# Fitting an antibody to ComEA

The surface this antibody Fv covers on competence protein ComEA, from Piscirickettsiaceae, consists of helices and glycine-containing loops, with lysines and acidic residues around a small hydrophobic patch.

Target sequence: MSLVTLLSLVSFSSFAGSVNVNTASVEDIASSLSGIGPSKAQAIYDYCRANKCKKAEDLLAIKGIGEKTLEKIKGDLIFSAKK

Starting antibody: VH: EVQLVESGGGLVQPGGSLRLSCAASGFTYGSARFHWVRQAPGKGLEWIGEILPYLELTNVHEKFKDRFTISVDKAKNSAYLQMNSLRAEDTAVYYCTRTYFDDDEDSIRDVWGQGTLVTVSS VL: DIQLTQSPSSLSASVGDRVTITCRASESISGSYINFFQWYQQKPGKAPKLLIYAASSLQSGVPSRFSGSGSGTDFTLTISSLQPEDFATYYCQQYGGTYTFGQGTKLEIK

The predicted pose of the binder on its target:
Amino acid sequence: MSLVTLLSLVSFSSFAGSVNVNTASVEDIASSLSGIGPSKAQAIYDYCRANKCKKAEDLLAIKGIGEKTLEKIKGDLIFSAKK
Amino acid sequence: EVQLVESGGGLVQPGGSLRLSCAASGFTYGSARFHWVRQAPGKGLEWIGEILPYLELTNVHEKFKDRFTISVDKAKNSAYLQMNSLRAEDTAVYYCTRTYFDDDEDSIRDVWGQGTLVTVSS
Amino acid sequence: DIQLTQSPSSLSASVGDRVTITCRASESISGSYINFFQWYQQKPGKAPKLLIYAASSLQSGVPSRFSGSGSGTDFTLTISSLQPEDFATYYCQQYGGTYTFGQGTKLEIK
Repeated sequence: MSLVTLLSLVSFSSFAGSVNVNTASVEDIASSLSGIGPSKAQAIYDYCRANKCKKAEDLLAIKGIGEKTLEKIKGDLIFSAKK
Repeated sequence: EVQLVESGGGLVQPGGSLRLSCAASGFTYGSARFHWVRQAPGKGLEWIGEILPYLELTNVHEKFKDRFTISVDKAKNSAYLQMNSLRAEDTAVYYCTRTYFDDDEDSIRDVWGQGTLVTVSS
Repeated sequence: DIQLTQSPSSLSASVGDRVTITCRASESISGSYINFFQWYQQKPGKAPKLLIYAASSLQSGVPSRFSGSGSGTDFTLTISSLQPEDFATYYCQQYGGTYTFGQGTKLEIK
């Protein structure tokens, strides 16, 4: 009984993740951002390494990132040391 | 639906200047990019440059950057091409295009204006 | 920047013919760049009209006799049975880097 209840709570708590796009690996960017596959994750990685990203809207400079995609992911973006 | 209207073309003498305008309608804001593309009579399409209005990021082809400047008026949803020191070889139809990323299709789409003719002649 | 080279530069064909136009990129359209490859049709005095987007997807309202294929450096546009209205100039285009066009292929009626 209690083990099933604990597993259910763990399942819900594993939903959200945040990622620092200036320091994270391509793999972490892809796994942390919904709708961001390996190619788009690489583009985010490359852009933010070359141009330190400061806000979500900076990602609009990346051609594969549209406004709908940005709205989906912006809550999961971190640009500086964790808080 | 986004529509583009170019204006400002016409006849100009060599060494002169023109400013082309591209007004976009359909209530779009600065997430898309404007491009200028030209086509000389009987020739192919030649990209001039682009601007991302939201970040005011421009990229003008090296061939043109010393004579041509791209700018935007975000309030009017309009892009501009300032052309200076015009030469006969700049005679062309100038198109404005607007690219946007279609998240549902994971692809770039574009919209083209009808073009405006610039004639550089003595 | 990626250069696009079309072949042939021009051709003459008859109604009913199958036509294939190729476009070769100077470097592979893949990796860290987003592959945005397209084909356009242009008739005299008109703006280019999109036929194929994402290399192989047919634009709404374009006849099914048009098809696109390819990846990497090699792309093709095929018209399975040429119609009188298909005589035009065709351009490949990519936006993985700058907004780059092939030199065009003029398709003339024989």

All structures and binding outcomes here are a model's predictions, not measurements. Antibody residues are marked HC (heavy chain) or LC (light chain) and numbered sequentially along each chain; unmarked residues belong to the target. Each variant is compared with the parent sequence, the best design so far.

## HC Asp104Glu and Glu105Tyr

What happens when one acid lengthens and its neighbor becomes aromatic?

Prediction: Computed binding goes down sharply. HC Asp104 forms a salt bridge with Lys68 in the parent, but the variant cannot be placed reliably, so contacts cannot explain the drop.

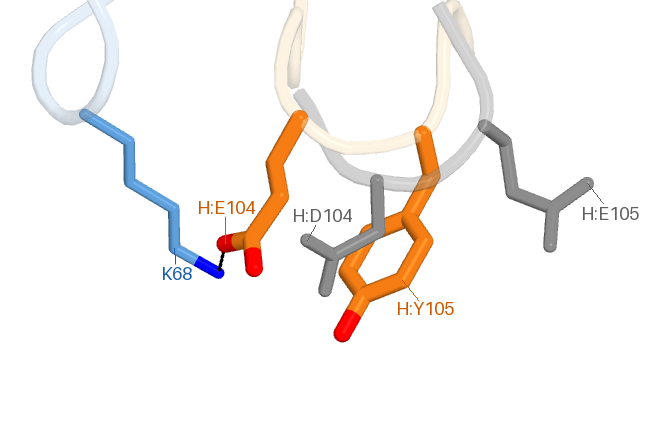
HC Asp104Glu and Glu105Tyr with Lys68, showing old side chains in gray, new ones in orange and the target in blue. Here and below, any dashes link polar atoms that lie close in one sampled model; the discussion ignores those that don't recur across predictions.

## HC Arg33Trp, Tyr54Ile and Glu105Tyr

What if that tyrosine comes with two hydrophobic replacements?

Prediction: The variant ranks higher and becomes the parent sequence. HC Trp33 rests against Ala61 and Lys63, giving up arginine's hydrogen bond to the Ala61 backbone. HC Glu50 gains a salt bridge with Lys63, perhaps helped by the removal of a nearby positive charge. HC Ile54 keeps Leu60 but leaves Glu57, and HC Tyr105 makes no lasting contact.

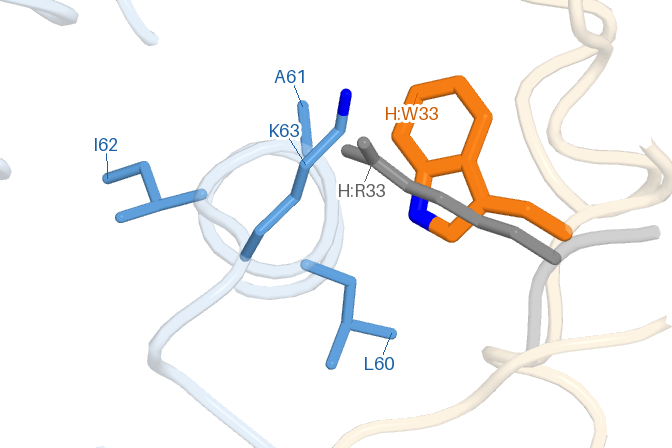
HC Arg33Trp with Leu60, Ala61, Ile62 and Lys63.

## HC Tyr29Phe and Leu57Trp

How does the rim respond to losing a hydroxyl and gaining bulk?

Prediction: Computed binding is weaker. Either ring at HC 29 grazes Glu67, while HC Trp57 loses leucine's faint contact with Tyr47 and Ala61, possibly because it fits poorly.

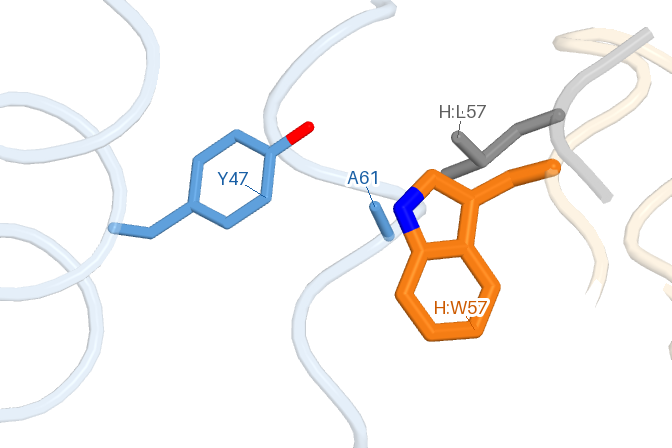
HC Leu57Trp with Tyr47 and Ala61.

## HC Ser107Ile and LC Ile34Gly

Do two positions without stable target contacts matter?

Prediction: The pair is predicted to be beneficial and is carried forward. HC Ile107 brushes Lys68, and LC Gly34 brushes Ser39. HC Tyr105 now meets Thr69 while HC Asp104 loses contact with Lys68, suggesting that the loop settles differently.

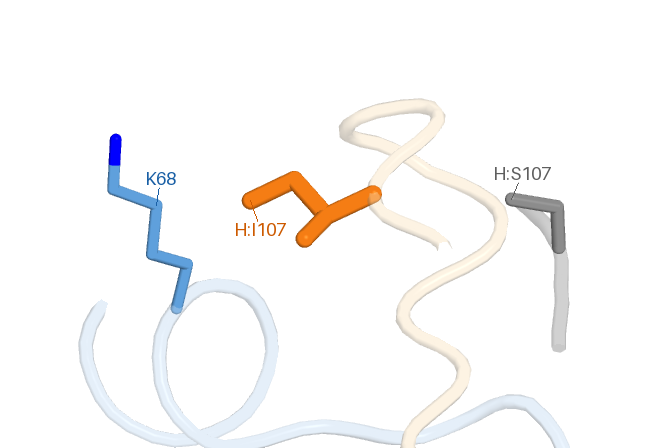
HC Ser107Ile with Lys68, the old binder overlaid on the new pose.

## HC Asp104Glu and Arg109Glu

How does the longer acid fare alongside a charge reversal?

Prediction: Computed binding goes up, and both mutations join the parent sequence. Either acid at HC 104 touches Gly35 and pairs with Lys72, HC 109 stays off the target, and HC Asp102 loses some contact with Thr69. These contacts leave the gain unexplained, though extra negative charge may suit this lysine-rich surface.

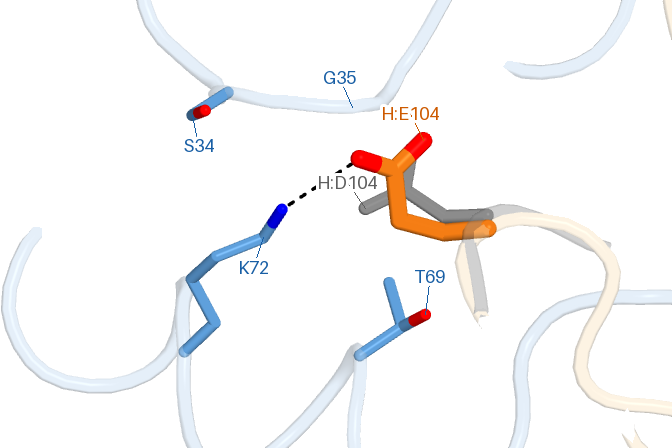
HC Asp104Glu with Ser34, Gly35, Thr69 and Lys72.

## HC Tyr29Phe, HC Tyr105Ser and LC Tyr99Thr

What follows from replacing three tyrosines?

Prediction: This variant ranks lower. HC Phe29 leaves Glu67, HC Ser105 keeps Lys68 but loses Thr69, and LC Thr99 gives up a marginal contact with Lys63. The backbone hydrogen bond from HC Ser31 to Glu67 also disappears.

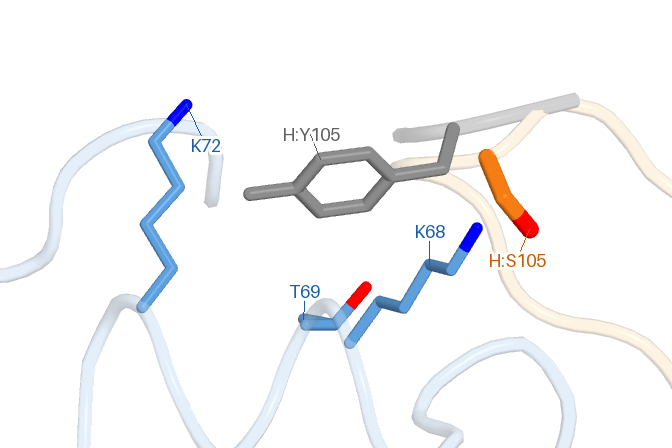
HC Tyr105Ser with Lys68, Thr69 and Lys72.

## HC Ser31Asn and LC Tyr99Thr

And if that threonine accompanies a larger polar residue at HC 31?

Prediction: Modelled binding is much weaker. HC Asn31 still touches Glu67 but loses serine's hydrogen bonds to it and the Leu60 contact. LC 99 still grazes Lys63, while HC Asp103 loses its backbone bond with Gly64, suggesting a wider disturbance.

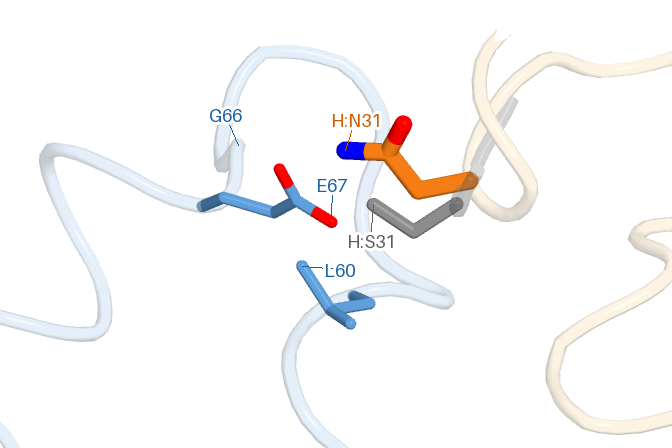
HC Ser31Asn with Leu60, Gly66 and Glu67.

## HC Trp33Arg, Leu55Phe and Glu104Asp

What do two reversions and a new ring bring?

Prediction: The variant is less likely to bind, by the model. HC Arg33 regains its bond to the Ala61 backbone but sits close to Lys63, where repulsion is plausible. HC Phe55 loses Glu57, and HC Asp104 trades the Lys72 salt bridge for a hydrogen bond to Thr69.

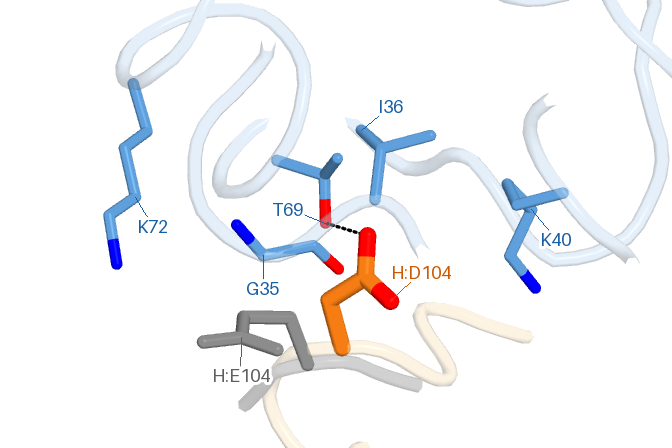
HC Glu104Asp with Gly35, Lys40, Thr69 and Lys72.

## HC Tyr29Ser and Tyr105Ser

Can small hydroxyl side chains stand in for tyrosines?

Prediction: Computed binding goes down. HC Ser29 hydrogen-bonds to Glu67, but HC Ser31 loses its backbone bond there. HC Ser105 only skims Lys68 and may be too short to cover Thr69 as the ring does.

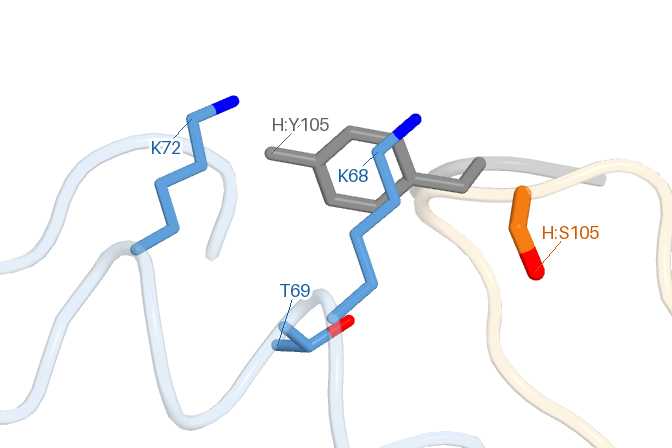
HC Tyr105Ser with Lys68, Thr69 and Lys72.

## HC Ser31Asp, HC Trp33Arg and LC Gly34Ile

What about a new acid with two starting residues restored?

Prediction: The variant ranks far lower, and the model finds no dependable placement. In the parent, HC Ser31 bonds to Glu67 and HC Trp33 lies against Lys63, so both replacements could bring like charges together.

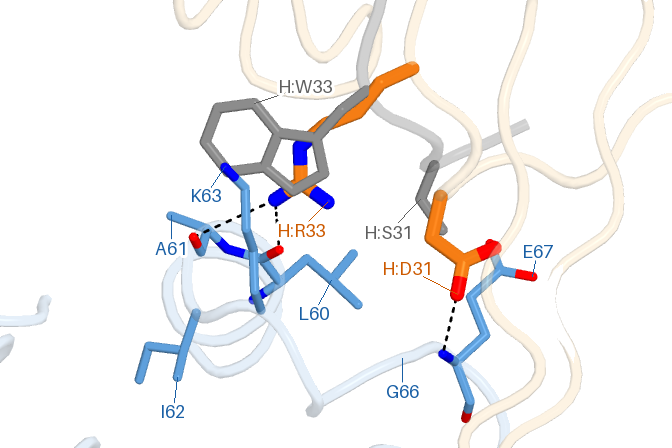
HC Trp33Arg and Ser31Asp with Leu60, Ala61, Lys63 and Glu67.

## HC Ile54Val, Leu55Tyr and Tyr105Lys

How do reshaped hydrophobic residues and an added lysine fare?

Prediction: The combination is predicted to be strongly deleterious. In the parent, HC Ile54 and HC Leu55 cover the helix around Leu60, and HC Tyr105 meets Lys68, which might repel a lysine. The variant's position is too uncertain to check this.

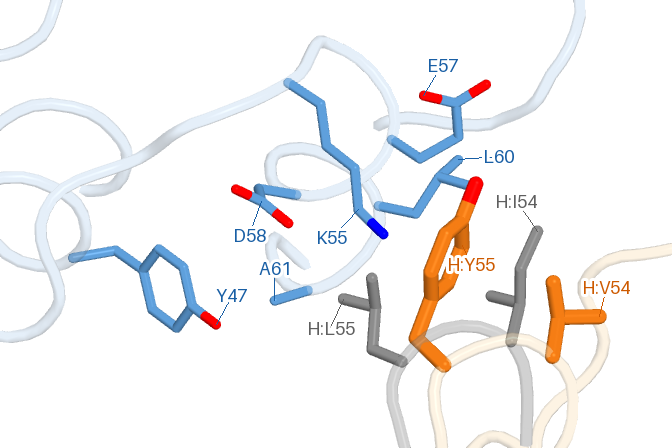
HC Leu55Tyr and Ile54Val, overlaid on the parent's pose, with Glu57, Asp58, Leu60 and Ala61.

## HC Ser31Asn and Thr99Leu

How does asparagine behave with a different partner?

Prediction: The pair is predicted to be neutral, and the parent sequence stays. Here HC Asn31 preserves the Leu60 contact and the hydrogen bonds to Glu67, which may matter more than the residue's identity. HC 99 remains out of contact.

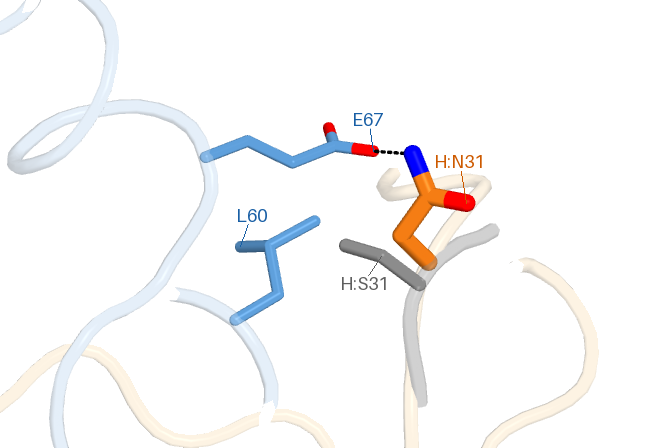
HC Ser31Asn with Leu60 and Glu67.

## HC Tyr29His and Tyr100Lys

What if histidine and lysine replace the tyrosines beside Glu67?

Prediction: Computed binding goes down steeply. HC Lys100 forms a salt bridge with Glu67 but loses tyrosine's contact with Gly66 and its bond to the Glu67 backbone. HC His29 disengages, and HC Trp33 loses Lys63. One new charge pair apparently cannot repay these losses.

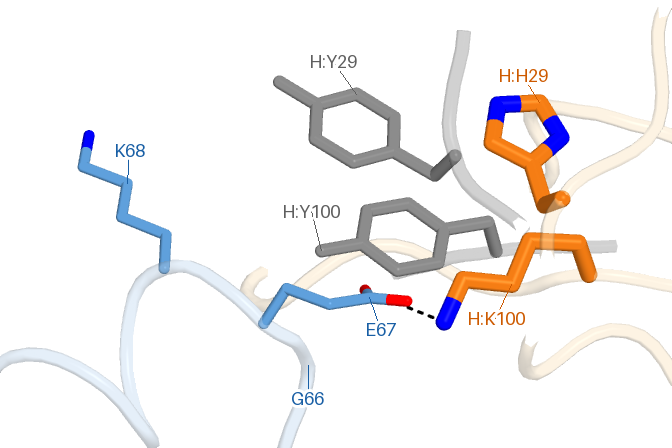
HC Tyr100Lys and Tyr29His with Gly66, Glu67 and Lys68.

## HC Ser31Asn and Tyr105Glu

What does asparagine do alongside the original glutamate?

Prediction: Modelled binding is weaker. HC Asn31 touches Leu60 and Glu67 without serine's hydrogen bonds. HC Glu105 loses Thr69 and reaches Lys68 without forming a salt bridge.

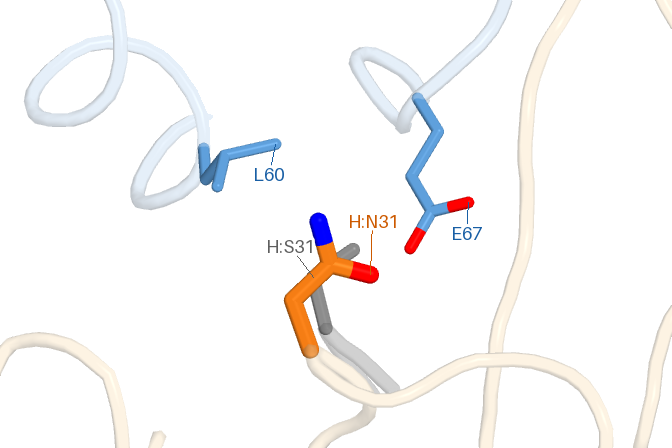
HC Ser31Asn with Leu60 and Glu67.

## HC Tyr100Ile and Tyr105Asp

Can a branched side chain and an acid replace these rings?

Prediction: By the model, the variant is far less likely to bind. HC Asp105 pairs with Lys68 but leaves Thr69, and HC Ile100 loses both Gly66 and Glu67. Backbone bonds from HC Ser31 to Glu67 and HC Asp103 to Gly64 also vanish.

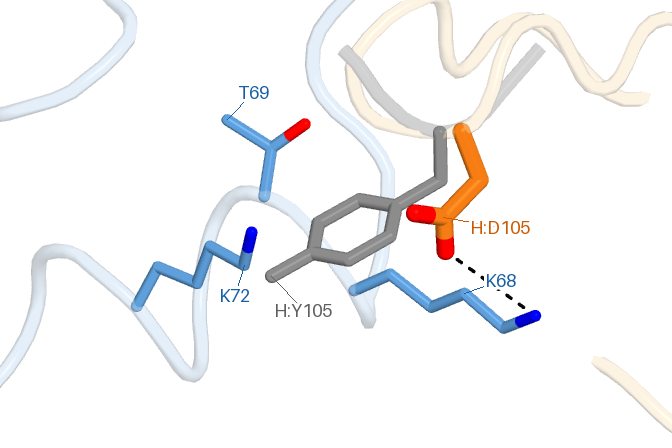
HC Tyr105Asp with Lys68, Thr69 and Lys72.

## HC Tyr29Phe and Glu56Asp

What comes of two conservative mutations?

Prediction: Computed binding is essentially unchanged, and neither is kept. HC Phe29 lies against Glu67 as tyrosine does, suggesting that the hydroxyl is dispensable here. Neither acid at HC 56 engages the target.

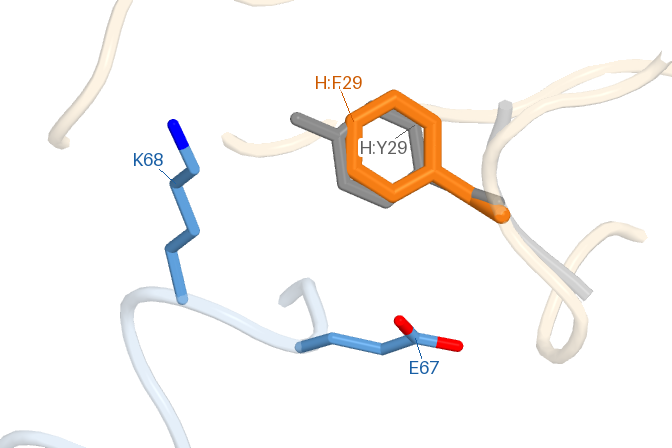
HC Tyr29Phe with Glu67 and Lys68.

## HC Leu57Phe, LC Tyr95Trp and LC Tyr99Arg

How does the interface take larger rings and an arginine?

Prediction: This variant ranks much lower. HC Phe57 adds Tyr47 to its Ala61 contact and LC Trp95 meets Lys63 more fully, while LC Arg99 loses its faint touch on that lysine. The antibody shifts, costing HC Tyr29 its Glu67 contact, HC Ser31 its backbone bond and HC Tyr100 its Gly66 contact.

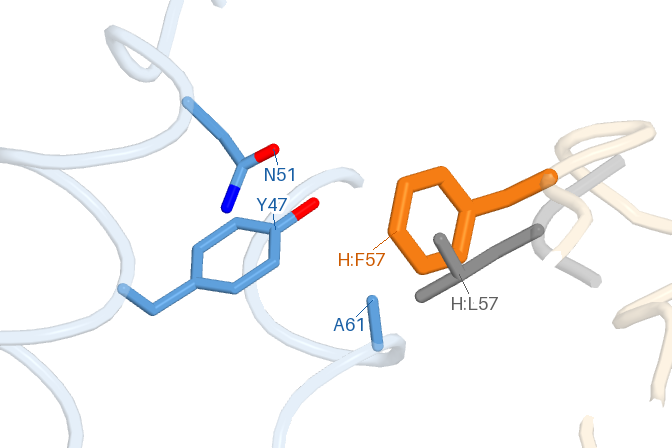
HC Leu57Phe with Tyr47, Asn51 and Ala61.

## What ComEA asks of a binder

The best design carries HC Arg33Trp, Tyr54Ile, Asp104Glu, Glu105Tyr, Ser107Ile and Arg109Glu, plus LC Ile34Gly. Its predicted binding is far stronger than the starting antibody's, with moderate confidence in the interface.

Final sequence: VH: EVQLVESGGGLVQPGGSLRLSCAASGFTYGSAWFHWVRQAPGKGLEWIGEILPILELTNVHEKFKDRFTISVDKAKNSAYLQMNSLRAEDTAVYYCTRTYFDDEYDIIEDVWGQGTLVTVSS VL: DIQLTQSPSSLSASVGDRVTITCRASESISGSYGNFFQWYQQKPGKAPKLLIYAASSLQSGVPSRFSGSGSGTDFTLTISSLQPEDFATYYCQQYGGTYTFGQGTKLEIK

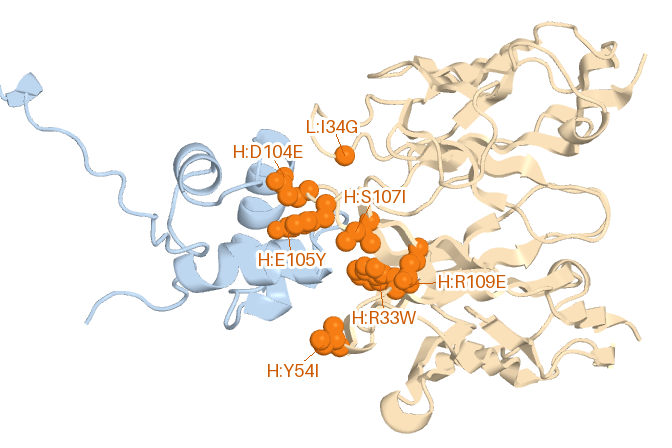
The final complex, with the target pale blue, the antibody pale orange and side chains that differ from the start as orange spheres.

Because the mutations come in groups, individual roles are inferences. The predictions favor aliphatic residues at HC 52, 54, 55 and 57 over Leu60 and Ala61, with tryptophan at HC 33 beside Lys63. They favor acids at HC 50, 103 and 104, paired with Lys63, Lys40 and Lys72 respectively, and HC Asp102 bonded to the backbone of Lys68 and Thr69. From Gly66 to Thr69, they favor a ring at HC 29, a small neutral hydrogen-bonding residue at HC 31, and tyrosines at HC 100 and 105.

The lower-ranking combinations argue against arginine at HC 33, aspartate at HC 31 and aromatic bulk at HC 55 or 57. They also argue against trading the tyrosines at HC 100 and 105 for small or charged residues, even when a salt bridge results.